Researcher: A lone tryptophan sits in a loop at the binding site on our target, the CAI-1 autoinducer sensor kinase/phosphatase CqsS.

The target sequence is: MENRKKKILVFDDEKTILDVFTIIFAENGYEVEISETSHDILERVESFQPDLILMDNWIPNIGGIQALKLLRKKEEYKNIPVIYISANSDISALAKKAEADDFIAKPFDLVALENLVGKFLCKN

The starting antibody Fv is: VH: EVKLDETGGGLVQPGRPMKLSCVASGFDFSKYFLNWVRQSPEKGLEWVAQILTKSFDYETYYSDSVKGRFTISRDDSKSSVYLQMNNLRVEDMGIYYCTGLSGFTEYWGQGTSVTVSS VL: DVVMTQTPLSLPVSLGDQASISCRSSQSLQGSSGNSLLRWYLQKPGQSPKVLIYKASERESGVPDRFSGSGSGTDFTLKISRVEAEDLGVYFCSQENGNRWTFGGGTKLEIK

Modeller: All structures and binding outcomes here are computed, not measured. Numbering is sequential along each chain. Antibody residues carry VH or VL; the others belong to the target.

Researcher: VL Leu37 rests against Pro60, while VL Gly98 grazes Asn61, Ile62 and Gly63. Would VL L37H with VL G98N hurt the binder's grip?

Modeller: Yes, it is predicted to weaken binding, so the starting sequence remains our working design. No reliable pose emerges. Losing a hydrophobic partner for proline or crowding the glycine site could be responsible.

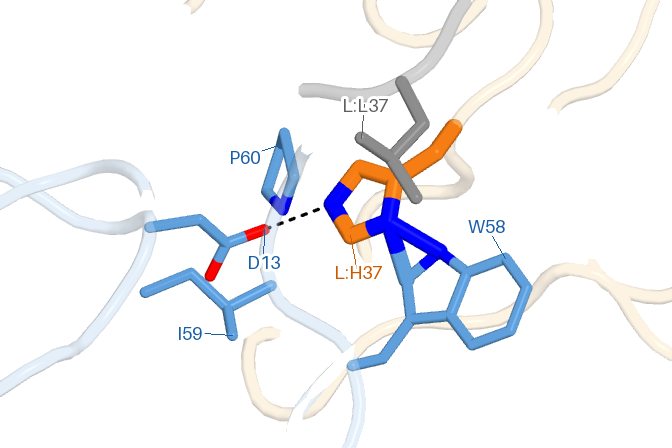
VL L37H near target Trp58 and Pro60, with the old side chain gray, the new one orange and target residues blue. Dashes in these pictures mark polar contacts in a single prediction; some don't hold up in repeat predictions, and the text doesn't count them.

Researcher: VH Phe56 in CDR-H2 contacts His39, Ile62 and Leu70, and VL Ser32 skims Asp56, Trp58 and Lys106. Tighter or looser after VH F56I with VL S32R?

Modeller: Looser, by prediction, and the placement is uncertain. Isoleucine may cover less surface than the ring, though the bulky arginine could also interfere.

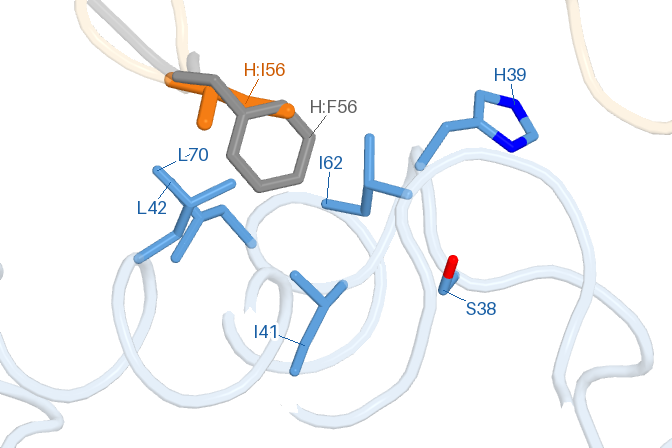
VH F56I beside target His39, Ile62 and Leu70.

Researcher: VH Ser102 in CDR-H3 hydrogen-bonds to His39, while VL Gln30 has no lasting contact. Is VH S102K with VL Q30E worth synthesizing for tighter binding?

Modeller: Yes, likely: predicted binding improves, and this becomes the working design. The lysine lies against His39, and the glutamate stays unengaged. Elsewhere, VL Leu29 meets Trp58 and VL Ser32 hydrogen-bonds to Glu14. CDR-L1 may settle better, but neither change can take sole credit.

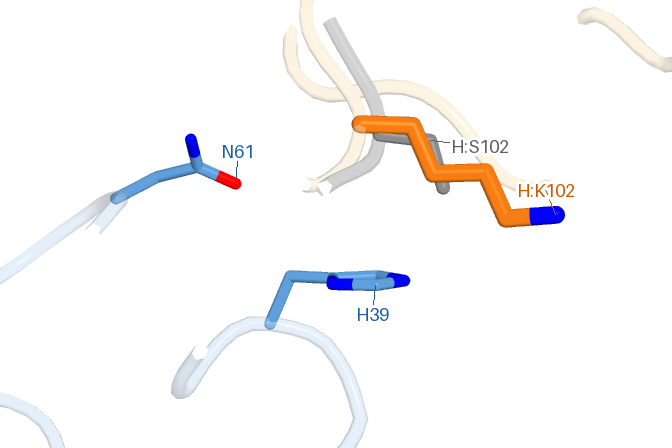
VH S102K with target His39 and Asn61.

Researcher: VL Gly98 in CDR-L3 still just brushes Asn61, Ile62 and Gly63. Would VL G98D alone be worth keeping?

Modeller: No, modelled binding declines sharply, leaving no dependable pose. There may be little room for a side chain, or the loop may need glycine's flexibility.

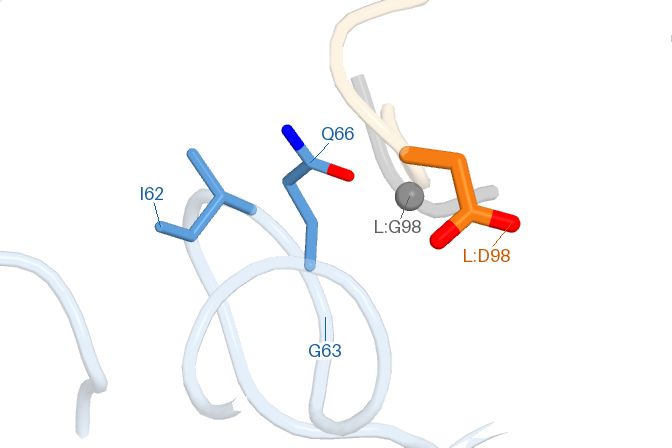
VL G98D near target Ile62, Gly63 and Gln66.

Researcher: In CDR-L1, VL Ser33 lacks a steady partner, while VL Ser36 touches and hydrogen-bonds to Asp13. Does VL S33V with VL S36E bind more or less avidly than the working design?

Modeller: Much less avidly, in the prediction. The pose is unresolved, but glutamate beside Asp13 plausibly replaces a hydrogen bond with repulsion. The valine's share is unknown.

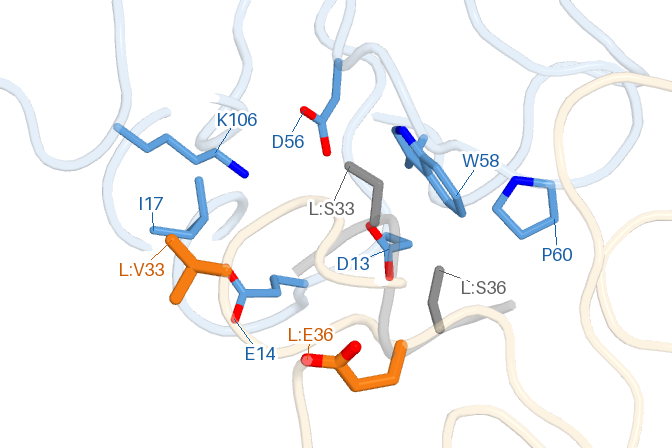
VL S33V and VL S36E laid onto the earlier design's pose, near target Asp13, Glu14 and Trp58.

Researcher: VH Leu52 touches Ile62, and the VH Gly103 backbone hydrogen-bonds to His39 and Asn61. Does VH L52M with VH G103A leave binding unchanged?

Modeller: No, computed binding drops steeply, with no trustworthy placement. Even a methyl group might disrupt CDR-H3's close backbone approach, although methionine could contribute.

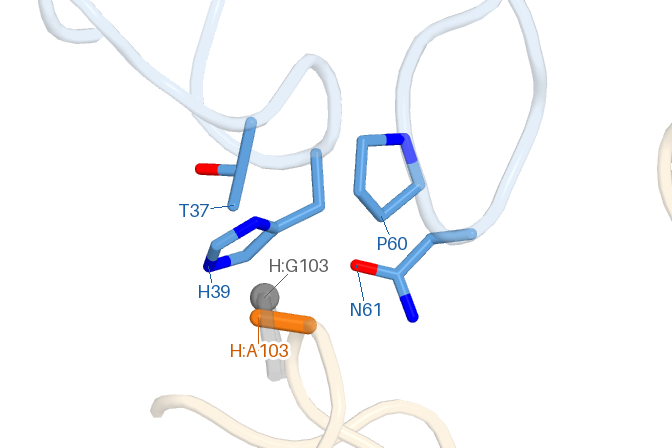
VH G103A among target Thr37, His39, Pro60 and Asn61.

Researcher: VH Lys102 leans on His39, and VL Asn97 on Trp58. Would VH K102I with VL N97R hurt the grip?

Modeller: Yes, it is expected to weaken binding greatly. No clear pose shows why; branched isoleucine or long, charged arginine may fit poorly against those rings.

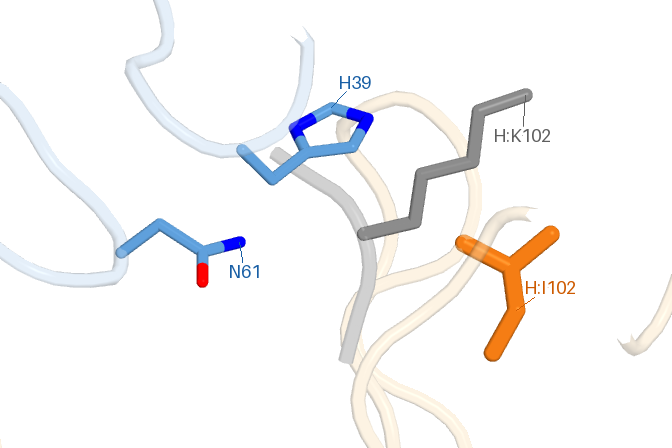
VH K102I beside target His39 and Asn61.

Researcher: Take VH Leu52 on Ile62 and VL Asn97 on Trp58 again. Tighter or looser after VH L52V with VL N97Q?

Modeller: Far looser as modelled, and without a settled pose. Both changes keep the chemistry but alter length, suggesting that reach matters at one or both positions.

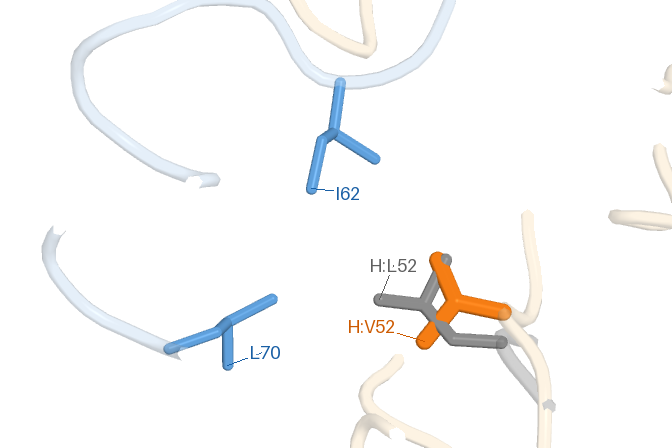
VH L52V with target Ile62 and Leu70.

Researcher: VH Phe56 now contacts His39, Ile41, Leu42 and Leu70, and VL Leu29 touches Trp58. Is VH F56Y with VL L29F worth synthesizing?

Modeller: Yes, predicted binding is tighter, and both join the working design. Tyrosine keeps that packing and adds hydrogen bonds to the backbone of Ser38, His39 and Ile41, while phenylalanine meets Trp58. VL Glu30 gains a hydrogen bond to Asn88, VL Glu96 trades packing on Asn61 for a bond to its backbone, and VL Ser32 loses Glu14. The hydroxyl, the aromatic pairing or both may help.

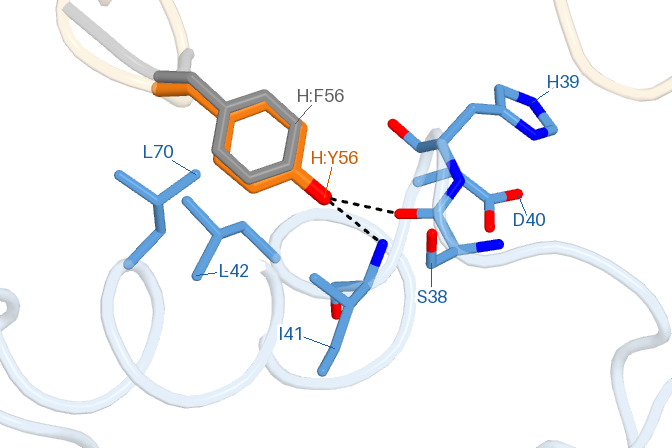
VH F56Y beside target Ser38, His39, Ile41 and Leu70.

Researcher: VL Lys55 in CDR-L2 forms a salt bridge with Glu36, and VL Asn99 grazes Ile62. Would VL K55L with VL N99A be worth keeping?

Modeller: No, computed binding declines. The alanine and VH Tyr56 gain packing against Ile62, but the leucine only skims Asp13 and Pro60, and VL Ser36 loses Asp13. Losing the salt bridge and that hydrogen bond probably outweighs the gains.

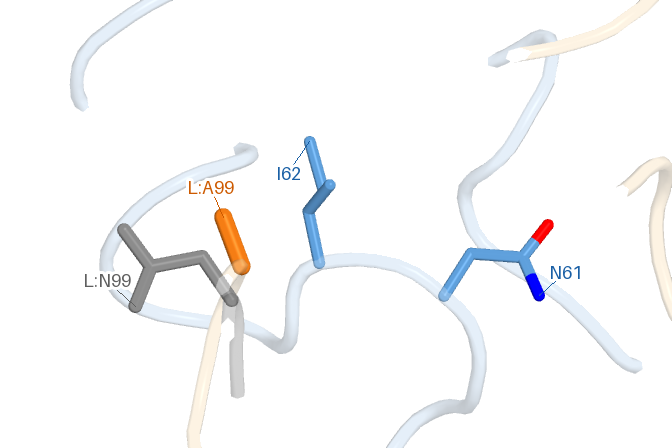
VL N99A near target Asn61 and Ile62.

Researcher: VH Tyr56 has its backbone bonds and packing around Ile41, and VH Asp57 pairs with Lys74. Does VH Y56R with VH D57I bind more or less avidly?

Modeller: Far less avidly, by prediction, with no convincing pose. Removing a fitted ring and a salt bridge together probably undermines CDR-H2.

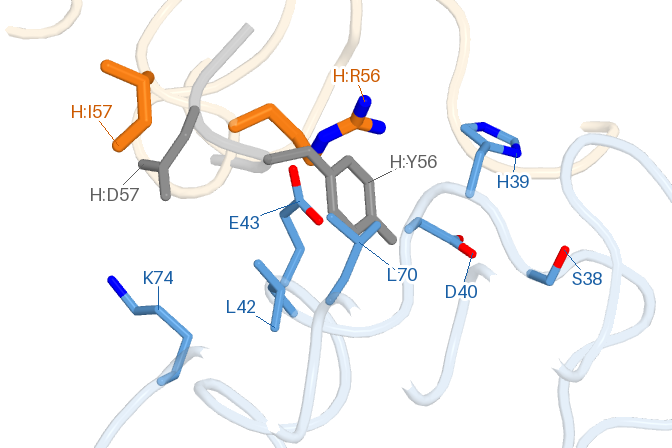
VH Y56R and VH D57I with target His39, Leu42, Leu70 and Lys74.

Researcher: Next door, VH Ser55 hydrogen-bonds through its backbone to Lys74. Does VH S55I leave binding unchanged?

Modeller: No, predicted binding goes up, so the working design takes it. Isoleucine keeps the backbone bond and adds packing against Leu42 and Glu43, probably covering helix surface that serine cannot reach. The VH Lys31 backbone also bonds to His39 and VL Asn99 settles against Ile62, while VH Tyr56 stops packing against His39.

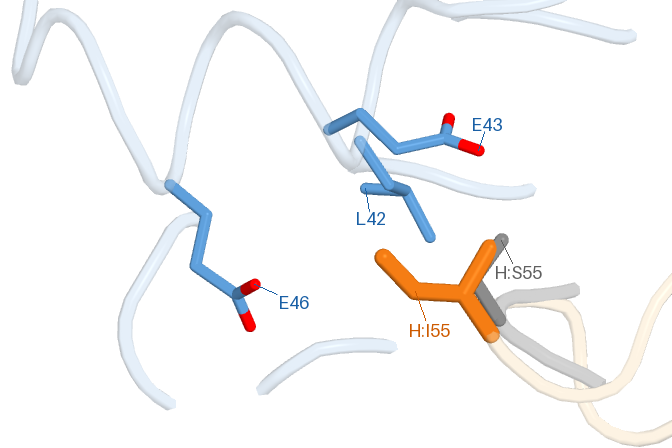
VH S55I beside target Leu42, Glu43 and Glu46.

Researcher: VH Tyr56 now bonds to the backbone of His39, Ile41 and Leu42 and touches Leu70; VL Gly98 brushes the Asn61 loop. Would VH Y56W with VL G98K hurt the grip?

Modeller: Yes, modelled binding weakens greatly. Tryptophan reaches Ile62, Gln66 and Ala67 but keeps only the His39 backbone bond, and the lysine hardly engages. Despite gains elsewhere, including a VH Asp57 salt bridge to Lys73, VH Ile55 loses Glu43 and Lys74. Either larger residue may shift the fit.

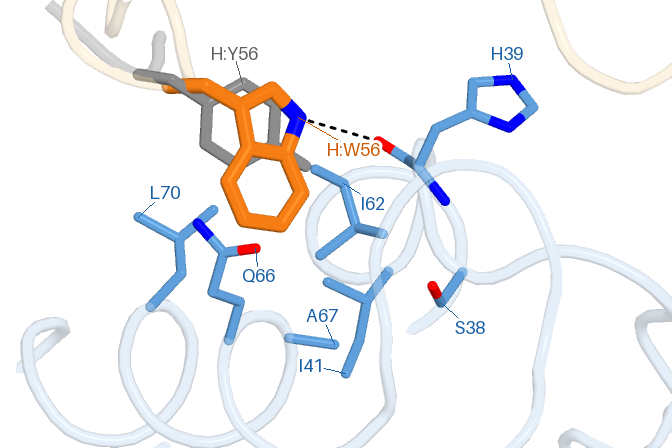
VH Y56W near target His39, Ile62 and Gln66, with the old binder laid onto the new pose.

Researcher: VL Gly34 in CDR-L1 has no regular target contact. Tighter or looser after VL G34A?

Modeller: Looser, in the prediction. Alanine finds no partner either, and VL Gln27 loses its contact with Trp58. Local contacts don't explain this; altered loop shape might.

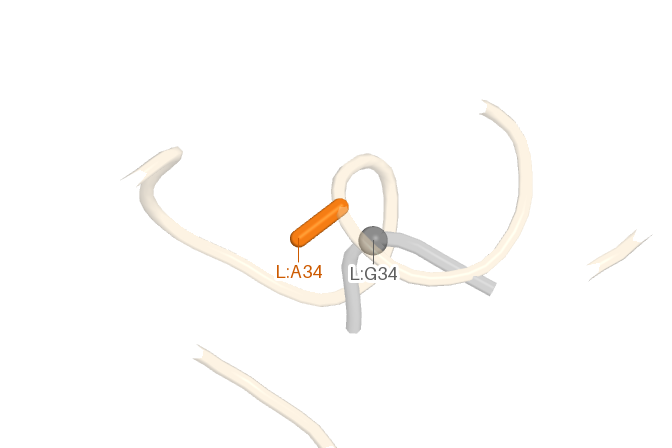
VL G34A, with no target residue close enough to draw.

Researcher: VH Tyr56 combines backbone bonds with packing against Ile41, Leu42 and Leu70. Is VH Y56E alone worth synthesizing?

Modeller: No, it is expected to bind worse. Glutamate retains only Leu70, and VH Lys31 loses its His39 bond. A flexible acid seems a poor substitute for a ring on this hydrophobic patch.

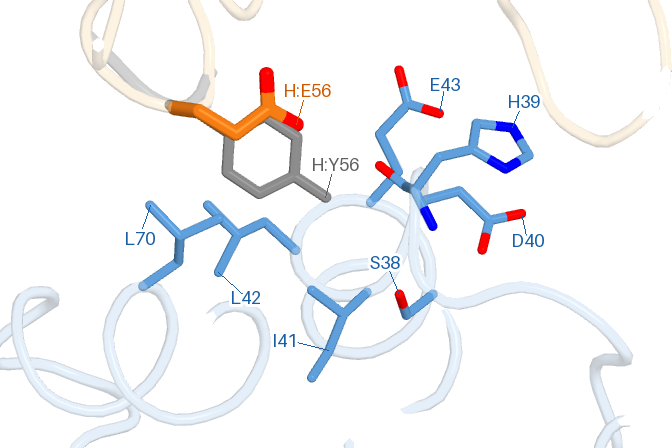
VH Y56E among target His39, Ile41, Leu42 and Leu70.

Researcher: VH Ile55 contacts Leu42, Glu43 and Lys74, while VL Glu96 touches Pro60 and bonds to the Asn61 backbone. Would VH I55L with VL E96Y be worth keeping?

Modeller: No, predicted binding falls sharply, and no firm pose emerges. Tyrosine may crowd the Pro60 loop, or leucine's different branching may suit the helix less.

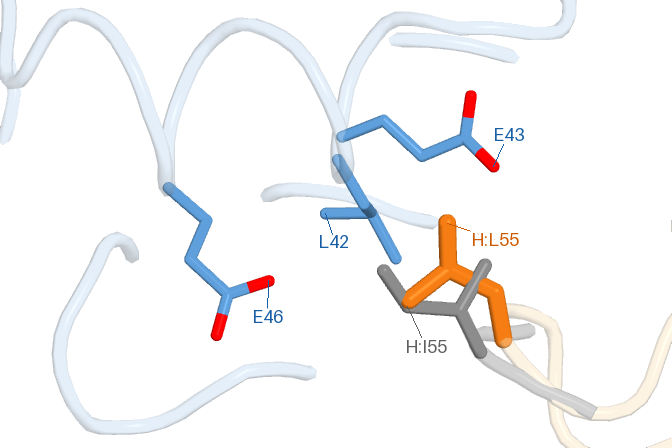
VH I55L near target Leu42, Glu43 and Glu46.

Researcher: Which design comes out best overall?

Modeller: The one carrying VH S55I, F56Y and S102K with VL L29F and Q30E. It has a confidently modelled interface and is predicted to bind far better than the start.

Its sequence is: VH: EVKLDETGGGLVQPGRPMKLSCVASGFDFSKYFLNWVRQSPEKGLEWVAQILTKIYDYETYYSDSVKGRFTISRDDSKSSVYLQMNNLRVEDMGIYYCTGLKGFTEYWGQGTSVTVSS VL: DVVMTQTPLSLPVSLGDQASISCRSSQSFEGSSGNSLLRWYLQKPGQSPKVLIYKASERESGVPDRFSGSGSGTDFTLKISRVEAEDLGVYFCSQENGNRWTFGGGTKLEIK

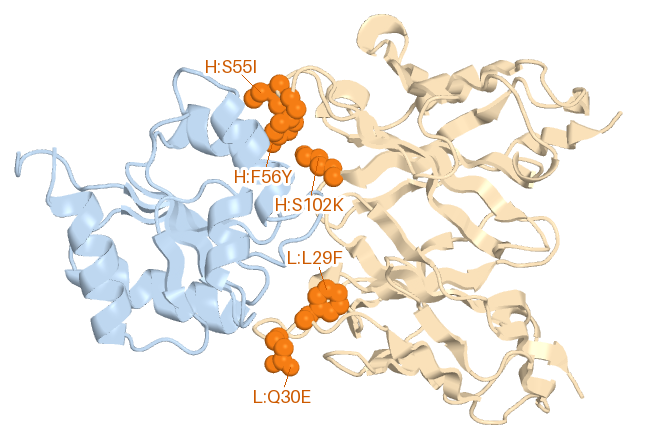
The final complex, with the target pale blue, the binder pale orange and side chains that differ from the start as orange spheres.

Researcher: What does this target want from a binder?

Modeller: Along the helices, the predictions favor isoleucine at VH 55 against Leu42, and tyrosine at VH 56, combining hydrophobic packing with bonds to the target's backbone. Complementary charges flank the interface: VH Asp57 with Lys74, VH Glu59 with Lys73, and VL Lys55 with Glu36.

On the loops, the favored design sets VL Phe29 against Trp58, VH Phe104 and VL Leu37 against Pro60, and VH Phe33 and VH Lys102 against His39. Small, polar VL Ser36 meets Asp13, while VH Gly103 and VL Glu96 hydrogen-bond to Asn61.

Single changes argue against acids at VH 56 or VL 98, and against alanine for VL Gly34. Paired changes suggest, less certainly, keeping glycine at VH 103, preserving the salt bridges, avoiding an acid beside Asp13, and leaving the lengths of VH Leu52 and VL Asn97 alone.